# A nanobody against a PylC N-terminal domain-containing protein

The target was a PylC N-terminal domain-containing protein from Bacteroidota, possibly one domain of a longer chain. The site was a largely helical surface where hydrophobic and acidic side chains lay close together.

Target sequence: MNILITAANSAEAHRLKNQLNTENIILGDYLELPAFMLKSANMIRLPNPISLSYTHEMLTLCLDKEIKKVYALREEELTNLVKAEQLFGEYGIEVVHGS

Starting nanobody: QVQLQESGGGLVQAGGSLTLSCAVSGLTFSNSIMGWFRQAPGKEREFVAAIFVRDGYPYYTDSVKGRFTISRDNAKNTVFLQMNSLKPEDTAVYYCAATSVGRGLSLRKPSYAEYWGQGTQVTVSS

A model of the two together, with the target as the first chain:
């Protein structure tokens, strides 16, 4: 079981990773990541939320990476993923609503 | 009992086209991710294409994008792989594969597949 936390550039993503305190965390961002960050294990580039197929691109990525829970920290990501929450749930993936 | 039966393989010249079919029984077709893997002599079995059967959304390995199209016919419980602009490096045994949606896995890796067909040979002559 892996957990995806988006907005890997942000301090918020890293604080959440530390708060969850588990080894099964993948960080990612749809924005360009510096090469030094991409050298880290469990750091990935994410689909862009403006893509017409964003929902299925994220679903496919989650299934490929065995991700069961997604913390979408960017507003544009969460807005799209919440609309697809039932679809993700059918594939065994929880979209975590932010707080 | 789940059965996947491939058909449509054969010999074709480079630049030609073939359509593979995979008829499925013994599983809930609409709750499946279905797709194709291939294995060339001396190589590992590799992912080619898959489709989310319910939605009709396909995904592909990079080397076949634009040349291969995966589709399904829900009425016939059948998945198709249209292969165009074939190249000698496409020569392989092609395997139909399936996994159920509830497993939360794609078909990106052979170890993710629950069910396999027997394979059909595709040979592309130069």
């Amino acid at each position: 079981m892996n957990i995806l936390i988006t907005a890997a550039n942000s301090a918020e993503a890293h604080r959440l990773k530390n708060q969850l305190n588990t080894e099964n965390i993948i960080l990612g961002d749809y924005l360009e990541l510096p090469a030094f960050m991409l050298k880290s294990a469990n750091m990935i580039r994410l689909p862009n939320p403006i893509s017409l197929s964003y929902t299925h691109e994220m679903l496919t990525l989650c299934l490929d990476k065995e991700i069961k829970k997604v913390y979408a920290l960017r507003e544009e990501e969460l807005t799209n993923l919440v609309k697809a929450e039932q679809l993700f749930g059918e594939y065994g993936i929880e979209v975590v609503h932010g707080s | 009992q789940v059965q996947l039966q491939e058909s449509g393989g054969g010999l074709v010249q480079a630049g030609g086209s073939l359509t593979l079919s995979c008829a499925v029984s013994g599983l809930t077709f609409s709750n499946s991710i279905m797709g194709w893997f291939r294995q060339a002599p001396g190589k590992e079995r590799e992912f080619v294409a898959a489709i989310f059967v319910r939605d009709g959304y396909p995904y592909y390995t990079d080397s076949v994008k634009g040349r291969f199209t995966i589709s399904r016919d829900n009425a016939k419980n059948t998945v198709f792989l249209q292969m165009n602009s074939l190249k000698p490096e496409d020569t392989a045994v092609y395997y139909c594969a399936a996994t159920s949606v509830g497993r939360g896995l794609s078909l990106r890796k052979p170890s993710y597949a629950e069910y396999w067909g027997q394979g059909t040979q595709v040979t592309v002559s130069s």

Nothing was measured in a lab: every structure was computed, and every effect was judged from the predicted interface. Residues are numbered sequentially along each chain, without an antibody numbering scheme.

At the start, the binder's CDR2 loop lay against target H56, L59, T60, L63 and Y91, while CDR3 reached target D64, E66, K68 and Y91. All replacements were in the binder, and each design was built on the best design so far.

## Contacts across CDR2 and CDR3

The first design combined Y to W at position 57, L to M at position 105 and S to N at position 106. Y57 had rested on target S53 and H56, and L105 on E66, while S106 had touched L63 and hydrogen-bonded to D64. Relative to the start, it was predicted to bind far worse. The model could not place it reliably. Larger side chains at 57 or 106 may have crowded the interface, but no single replacement could be blamed.

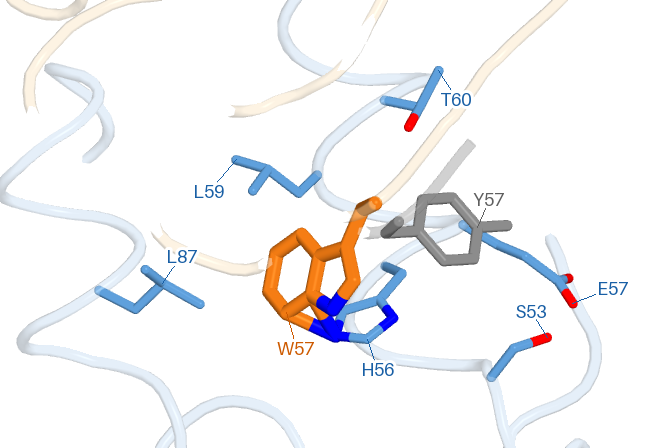
Y to W at position 57 near target S53, H56 and T60, with the old side chain gray, the new one orange and target residues blue. Here and below, any dashes link polar atoms that lie close in one sampled model; the text follows the consensus of the predictions, so the two can differ.

Next came G to D at position 104, where the glycine backbone had hydrogen-bonded to target K68. This design behaved in the prediction as a severely compromised binder, with no dependable pose. Aspartate may have restricted the loop's backbone or brought unwelcome negative charge to an acidic site.

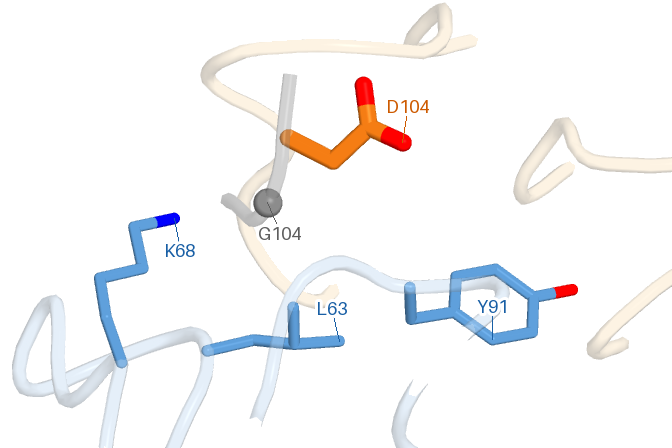
G to D at position 104, beside target L63, K68 and Y91.

Another design made F to L at position 52, G to A at position 104 and Y to F at position 112. F52 had contacted target H56, L59, T60, L63 and Y91, G104 had bonded to K68, and Y112 had hydrogen-bonded to E66 and the D64 backbone. The combination was predicted to impair binding greatly, and its placement was uncertain. It removed an aromatic ring, a flexible glycine and a hydroxyl, any of which could have mattered.

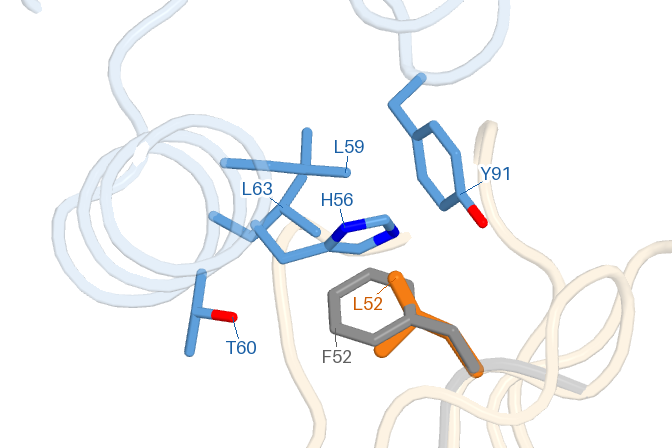
F to L at position 52, laid onto the earlier design's pose, among target H56, L59, T60, L63 and Y91.

D to M at position 55, L to V at position 105 and R to Q at position 108 were examined together. D55 had hydrogen-bonded to target H56, L105 had touched E66, and R108 had formed a salt bridge with D64. Predicted binding was sharply diminished, and no trustworthy pose emerged. Methionine could not be expected to match aspartate's hydrogen bonding, and glutamine lacked the charge for a salt bridge, so the polar losses may have added up.

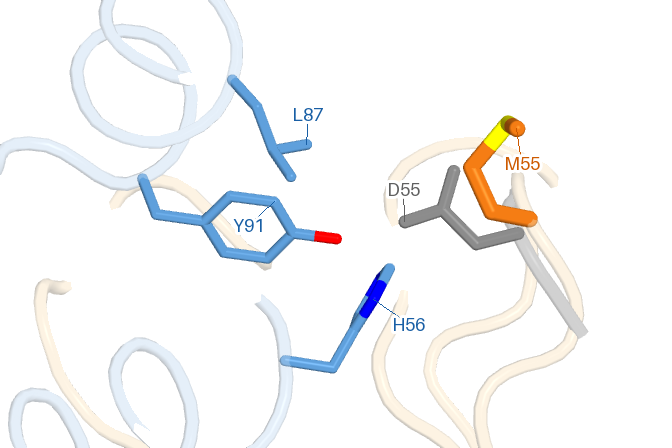
D to M at position 55, laid onto the earlier design's pose, near target H56, L87 and Y91.

## The acidic patch at target D64 and E66

The next design carried S to P at position 106, R to L at position 108 and Y to A at position 112. All three original residues had made polar contacts with target D64, and Y112 also with E66. If tested, it would be expected to come out far behind the best design so far. Its position on the target was unresolved, plausibly because none of the new side chains could donate a hydrogen bond to the acids.

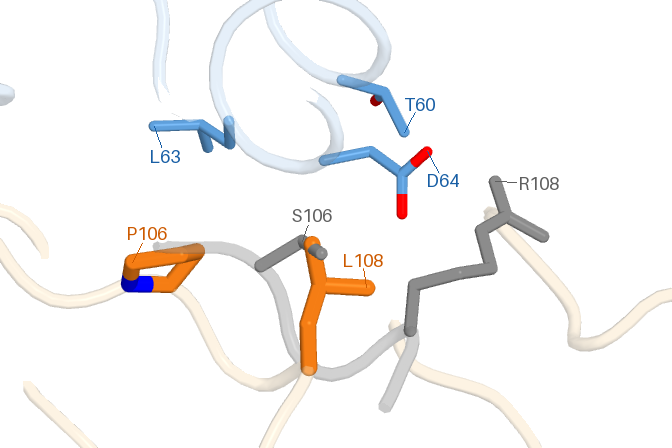
S to P at position 106 and R to L at position 108, near target T60, L63 and D64.

L to R at position 105 was paired with Y to R at position 112. Both old residues had lain against target E66, with Y112 hydrogen-bonding to it and to the D64 backbone. Relative to the best design so far, this one was predicted to bind better, and both replacements were kept. R105 still lay against E66, while R112 preserved the bond to D64 and formed a salt bridge with E66. Binder S106 also gained a backbone hydrogen bond with target L63. Long, positive side chains seemed to suit this patch, though their separate shares were unknown.

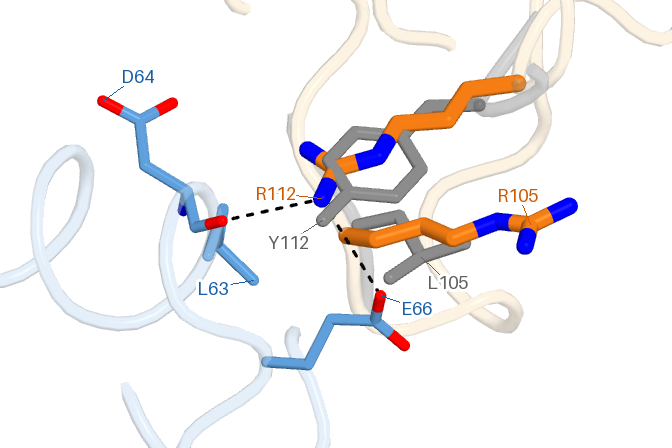
Y to R at position 112 and L to R at position 105, facing target L63, D64 and E66.

## Around target Y91

D to E at position 55 lengthened a side chain that had touched and hydrogen-bonded to target H56. The design behaved computationally as an improved binder and became the best design so far. E55 gave up that hydrogen bond but packed against H56, L87 and Y91 and hydrogen-bonded to Y91. The added reach apparently outweighed the cost of approaching the like charge of target E90.

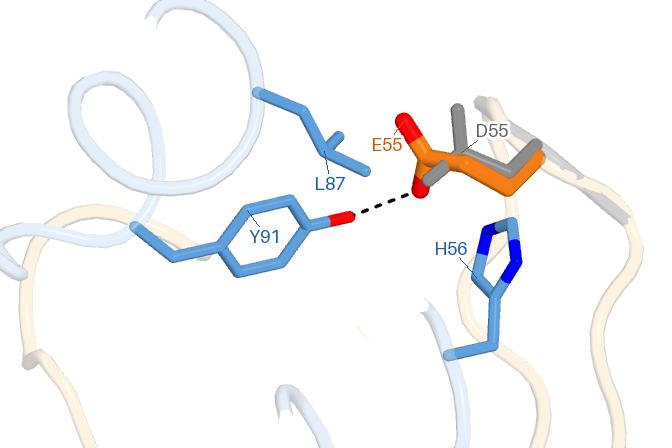
D to E at position 55, among target H56, L87 and Y91.

G to D at position 104 was then tried on this background, where the glycine still bonded to target K68. It was computed to impair binding severely, again leaving no credible pose. The same result in two backgrounds suggested that the position itself disfavored aspartate.

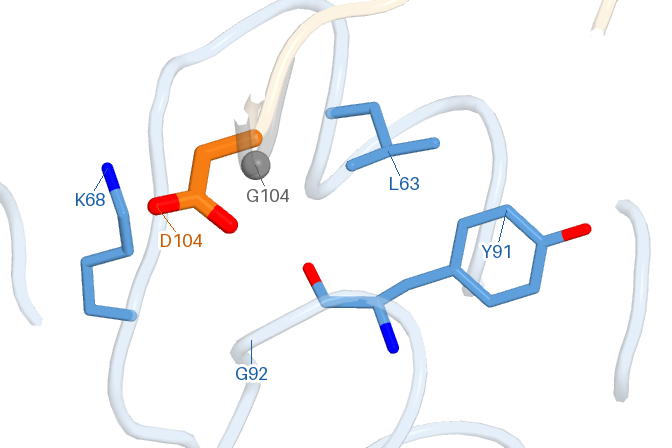
G to D at position 104, near target L63, K68, Y91 and G92.

N to R at position 31, P to A at position 58 and V to I at position 101 came together. Only V101 had made a steady contact, with target Y91. Predicted binding was enhanced, and all three were carried forward. I101 stayed on Y91, R31 just grazed target E90, and A58 made no lasting contact. Fuller packing on the tyrosine or attraction to E90 may have helped, but neither was isolated.

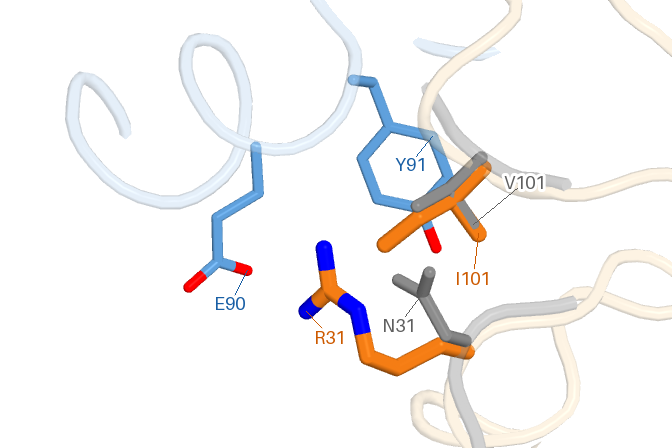
V to I at position 101 and N to R at position 31, near target E90 and Y91.

## The CDR3 loop along the site

R to Y at position 105 and R to M at position 112 replaced the two arginines at target E66, where R112 had formed a salt bridge while also bonding to the D64 backbone. This design would be expected to come out about level with the best design so far, which stayed in place. Y105 rested on E66 and M112 on D64. Binder F52 and Y57 gained contacts with target H56 and S53 respectively, while E55 no longer sat close to E90. These shifts may have offset the lost polar bonds, so positive charge here appeared not to be essential.

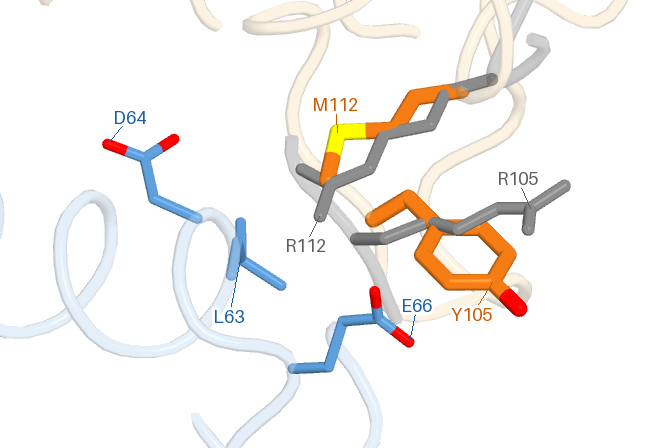
R to M at position 112 and R to Y at position 105, beside target L63, D64 and E66.

Y to F at position 59 accompanied G to Y at position 104. Binder Y59 had touched target T60, and G104 had bonded to K68. Relative to the best design so far, this one was predicted to bind worse. F59 remained on T60, while Y104 lost the K68 bond and settled against target Y91 and G92. Binder I33 lost its contact with Y91. The new ring may have disturbed the packing there, although the missing hydroxyl at 59 could also have contributed.

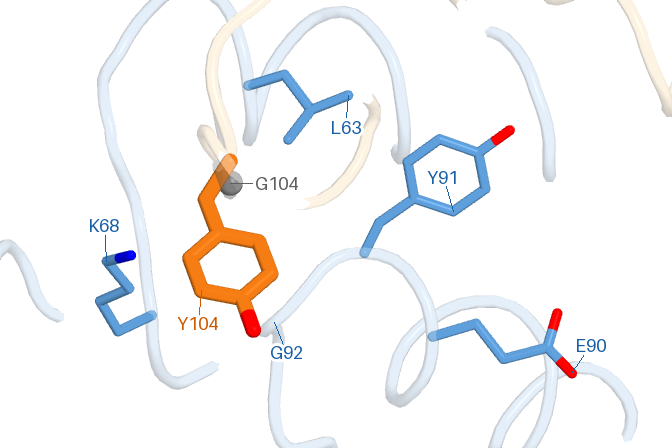
G to Y at position 104, near target K68, E90, Y91 and G92.

## The hydrophobic center and its rim

F to I at position 52 replaced a ring that had spanned target L59, T60, L63 and Y91. The design behaved in the model as a badly compromised binder. I52 reached only Y91. Binder I33 lost contact with that tyrosine, and E55 switched its hydrogen bond from Y91 to H56. Hydrophobicity alone seemed insufficient: the patch probably needed the breadth of the phenyl ring.

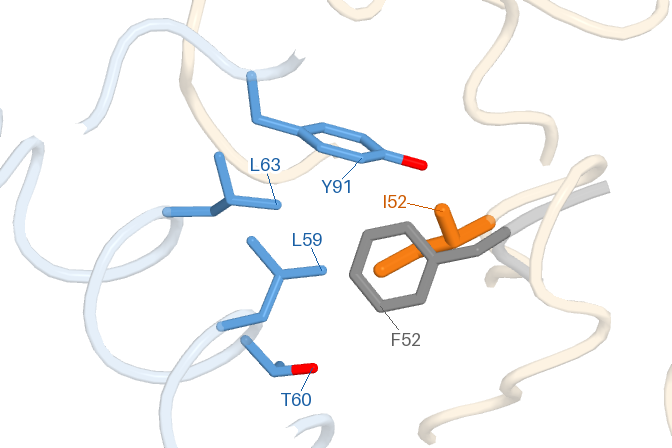
F to I at position 52, facing target L59, T60, L63 and Y91.

R to I at position 31 was combined with S to N at position 106. R31 had only brushed target E90, whereas S106 had nestled against L63 and D64, hydrogen-bonding to both. The pair was predicted to impair binding greatly, and no reliable pose was found. Asparagine in the serine's snug spot was the likelier cause, though it was never tested alone.

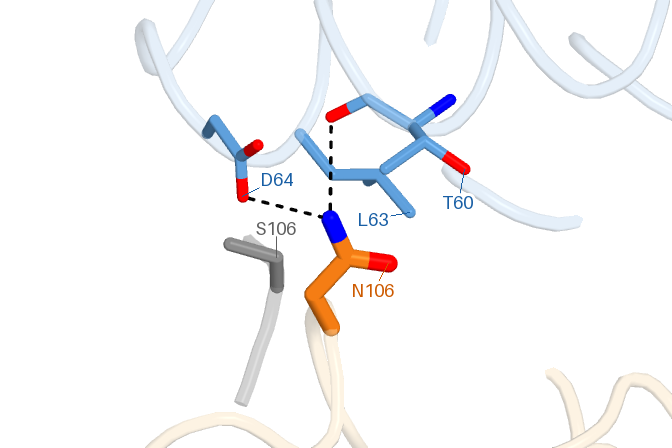
S to N at position 106, beside target T60, L63 and D64.

R to S at position 54 and Y to V at position 57 shortened two CDR2 side chains. R54 had formed a salt bridge with target E90, and Y57 had leaned on H56. Predicted binding was diminished. V57 still touched H56, but S54 had no steady partner. The lost salt bridge was the most visible explanation, though the smaller residue at 57 may have shared the cost.

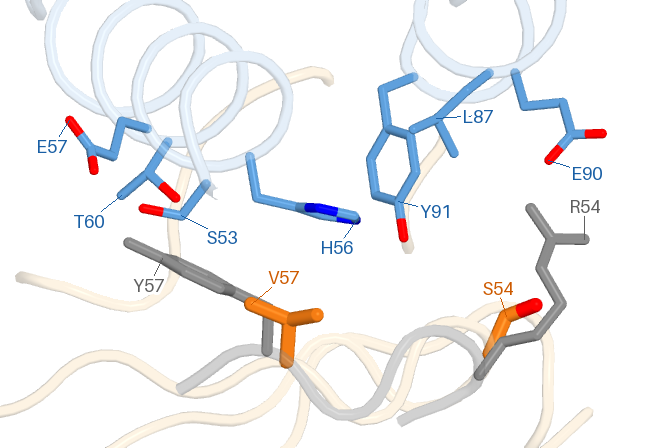
Y to V at position 57 and R to S at position 54, with target S53, H56, E90 and Y91.

## Behind the contact surface

M to T at position 34 altered a CDR1 residue with no steady target contact. It would be expected to come out roughly level with the best design so far, and it was not adopted. T34 likewise stayed clear of the target, consistent with the unchanged prediction.

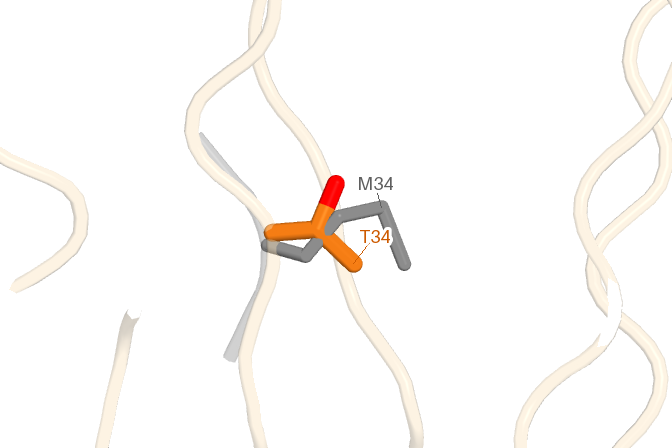
M to T at position 34, with no target residue close enough to draw.

M to T at position 34 was then joined by T to I at position 99, another site without steady target contact. Relative to the best design so far, this one was predicted to bind better, and both replacements were kept. Neither new residue engaged the target, but binder G102 and G104 formed backbone-to-backbone hydrogen bonds with target E90 and Y91 respectively. G104 let go of K68, and R108 lost its packing on D64 while retaining the salt bridge. Since T34 alone had been neutral, I99 was the likely cause, at least alongside T34, perhaps by reshaping CDR3 from behind.

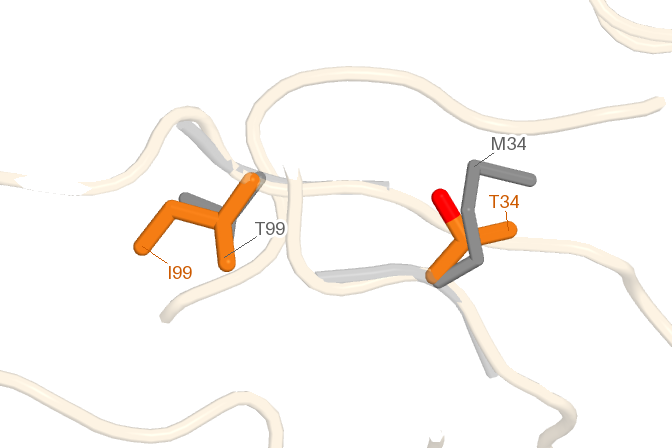
M to T at position 34 and T to I at position 99, with no target residue close enough to draw.

## Packing on target Y91 and E66

Another design combined F to L at position 52, I to V at position 101 and R to G at position 112. F52 had covered the hydrophobic patch, I101 had touched target Y91, and R112 had held D64 and E66. It behaved in the prediction as a compromised binder. L52 reached only T60 and Y91, V101 stayed on Y91, and G112 made no steady contact. Binder G104 also lost its bond to Y91. Small packing gains by binder Y57 and R108 apparently could not make up for these losses.

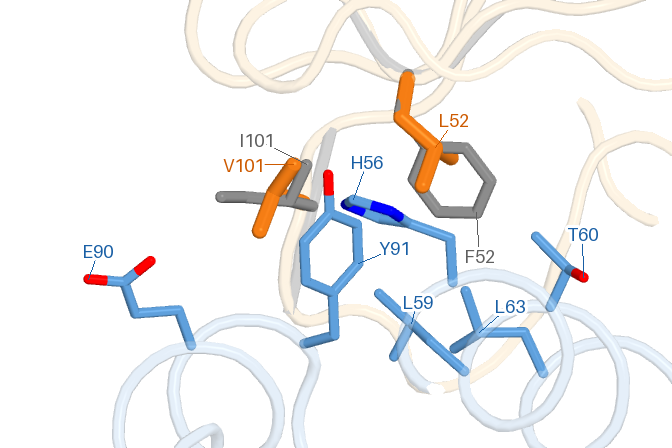
F to L at position 52 and I to V at position 101, near target L59, T60, L63 and Y91.

I to L at position 101 was paired with R to L at position 112. I101 had packed on target Y91, and R112 had bonded to E66 and the D64 backbone. Together the replacements were computed to impair binding severely. L101 touched E90 and Y91, L112 had no steady partner, and the backbone bonds from binder G102 and G104 both disappeared. Leucine's different branching may have displaced the loop, though the loss at 112 could not be separated from this.

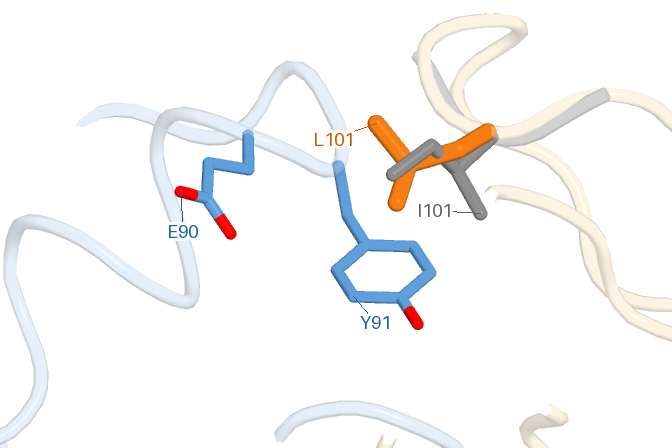
I to L at position 101, beside target E90 and Y91.

F to D at position 52 and R to N at position 105 were examined together. F52 had covered target L59, T60, L63 and Y91, and R105 by now formed a salt bridge with E66. Predicted binding was greatly diminished, with no convincing pose. Pressing a short, charged side chain against leucines was probably costly, and the salt bridge was forfeited as well.

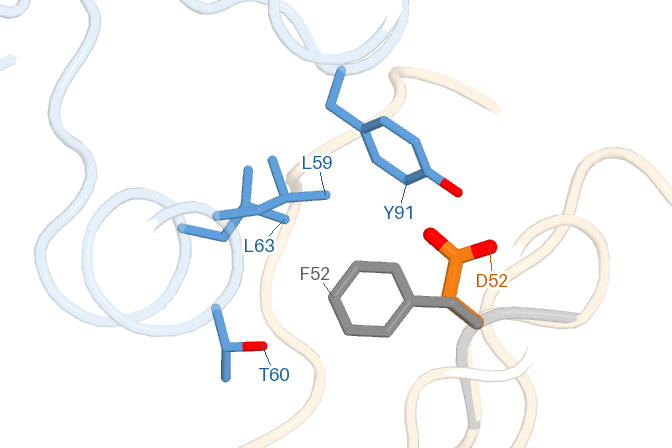
F to D at position 52, laid onto the earlier design's pose, facing target L59, T60, L63 and Y91.

## What this target wants from a binder

The best design overall carried R31, T34, E55, A58, I99, I101, R105 and R112. It was predicted to bind far better than the start, with a confidently modelled interface.

Final nanobody: QVQLQESGGGLVQAGGSLTLSCAVSGLTFSRSITGWFRQAPGKEREFVAAIFVREGYAYYTDSVKGRFTISRDNAKNTVFLQMNSLKPEDTAVYYCAAISIGRGRSLRKPSRAEYWGQGTQVTVSS

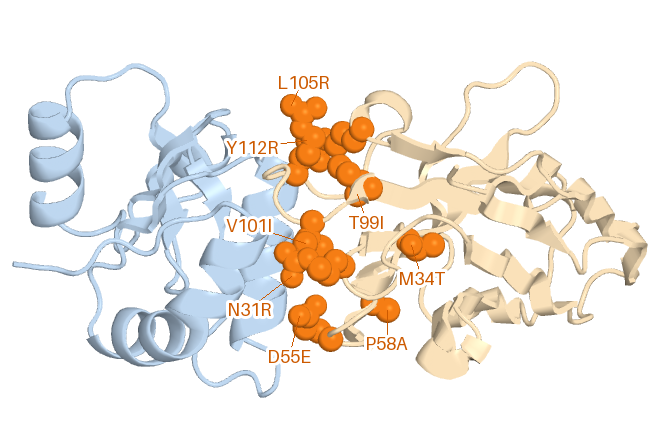
The whole final complex, with the target pale blue, the binder pale orange and side chains that differ from the start as orange spheres.

The predictions favored a broad aromatic ring at binder position 52, covering target L59, T60, L63 and Y91. Around target Y91, they favored binder I33 and I101 for packing and the longer acid E55 for a hydrogen bond. Binder Y57 and Y59 flanked this center on target H56 and T60.

At the acidic rim, the favored design set R54 against target E90, a small hydrogen-bonding S106 and R108 against D64, and R105 and R112 against E66. Most evidence here came from combined replacements, and tyrosine at 105 with methionine at 112 did about as well as the arginines. The predictions also favored I99 behind CDR3, with G102 and G104 offering their backbones to target E90 and Y91.

The clearest things to avoid were isoleucine at 52 and aspartate at 104, each strongly disfavored on its own. More broadly, every design that shrank F52 or replaced G104 or S106 was predicted to bind worse.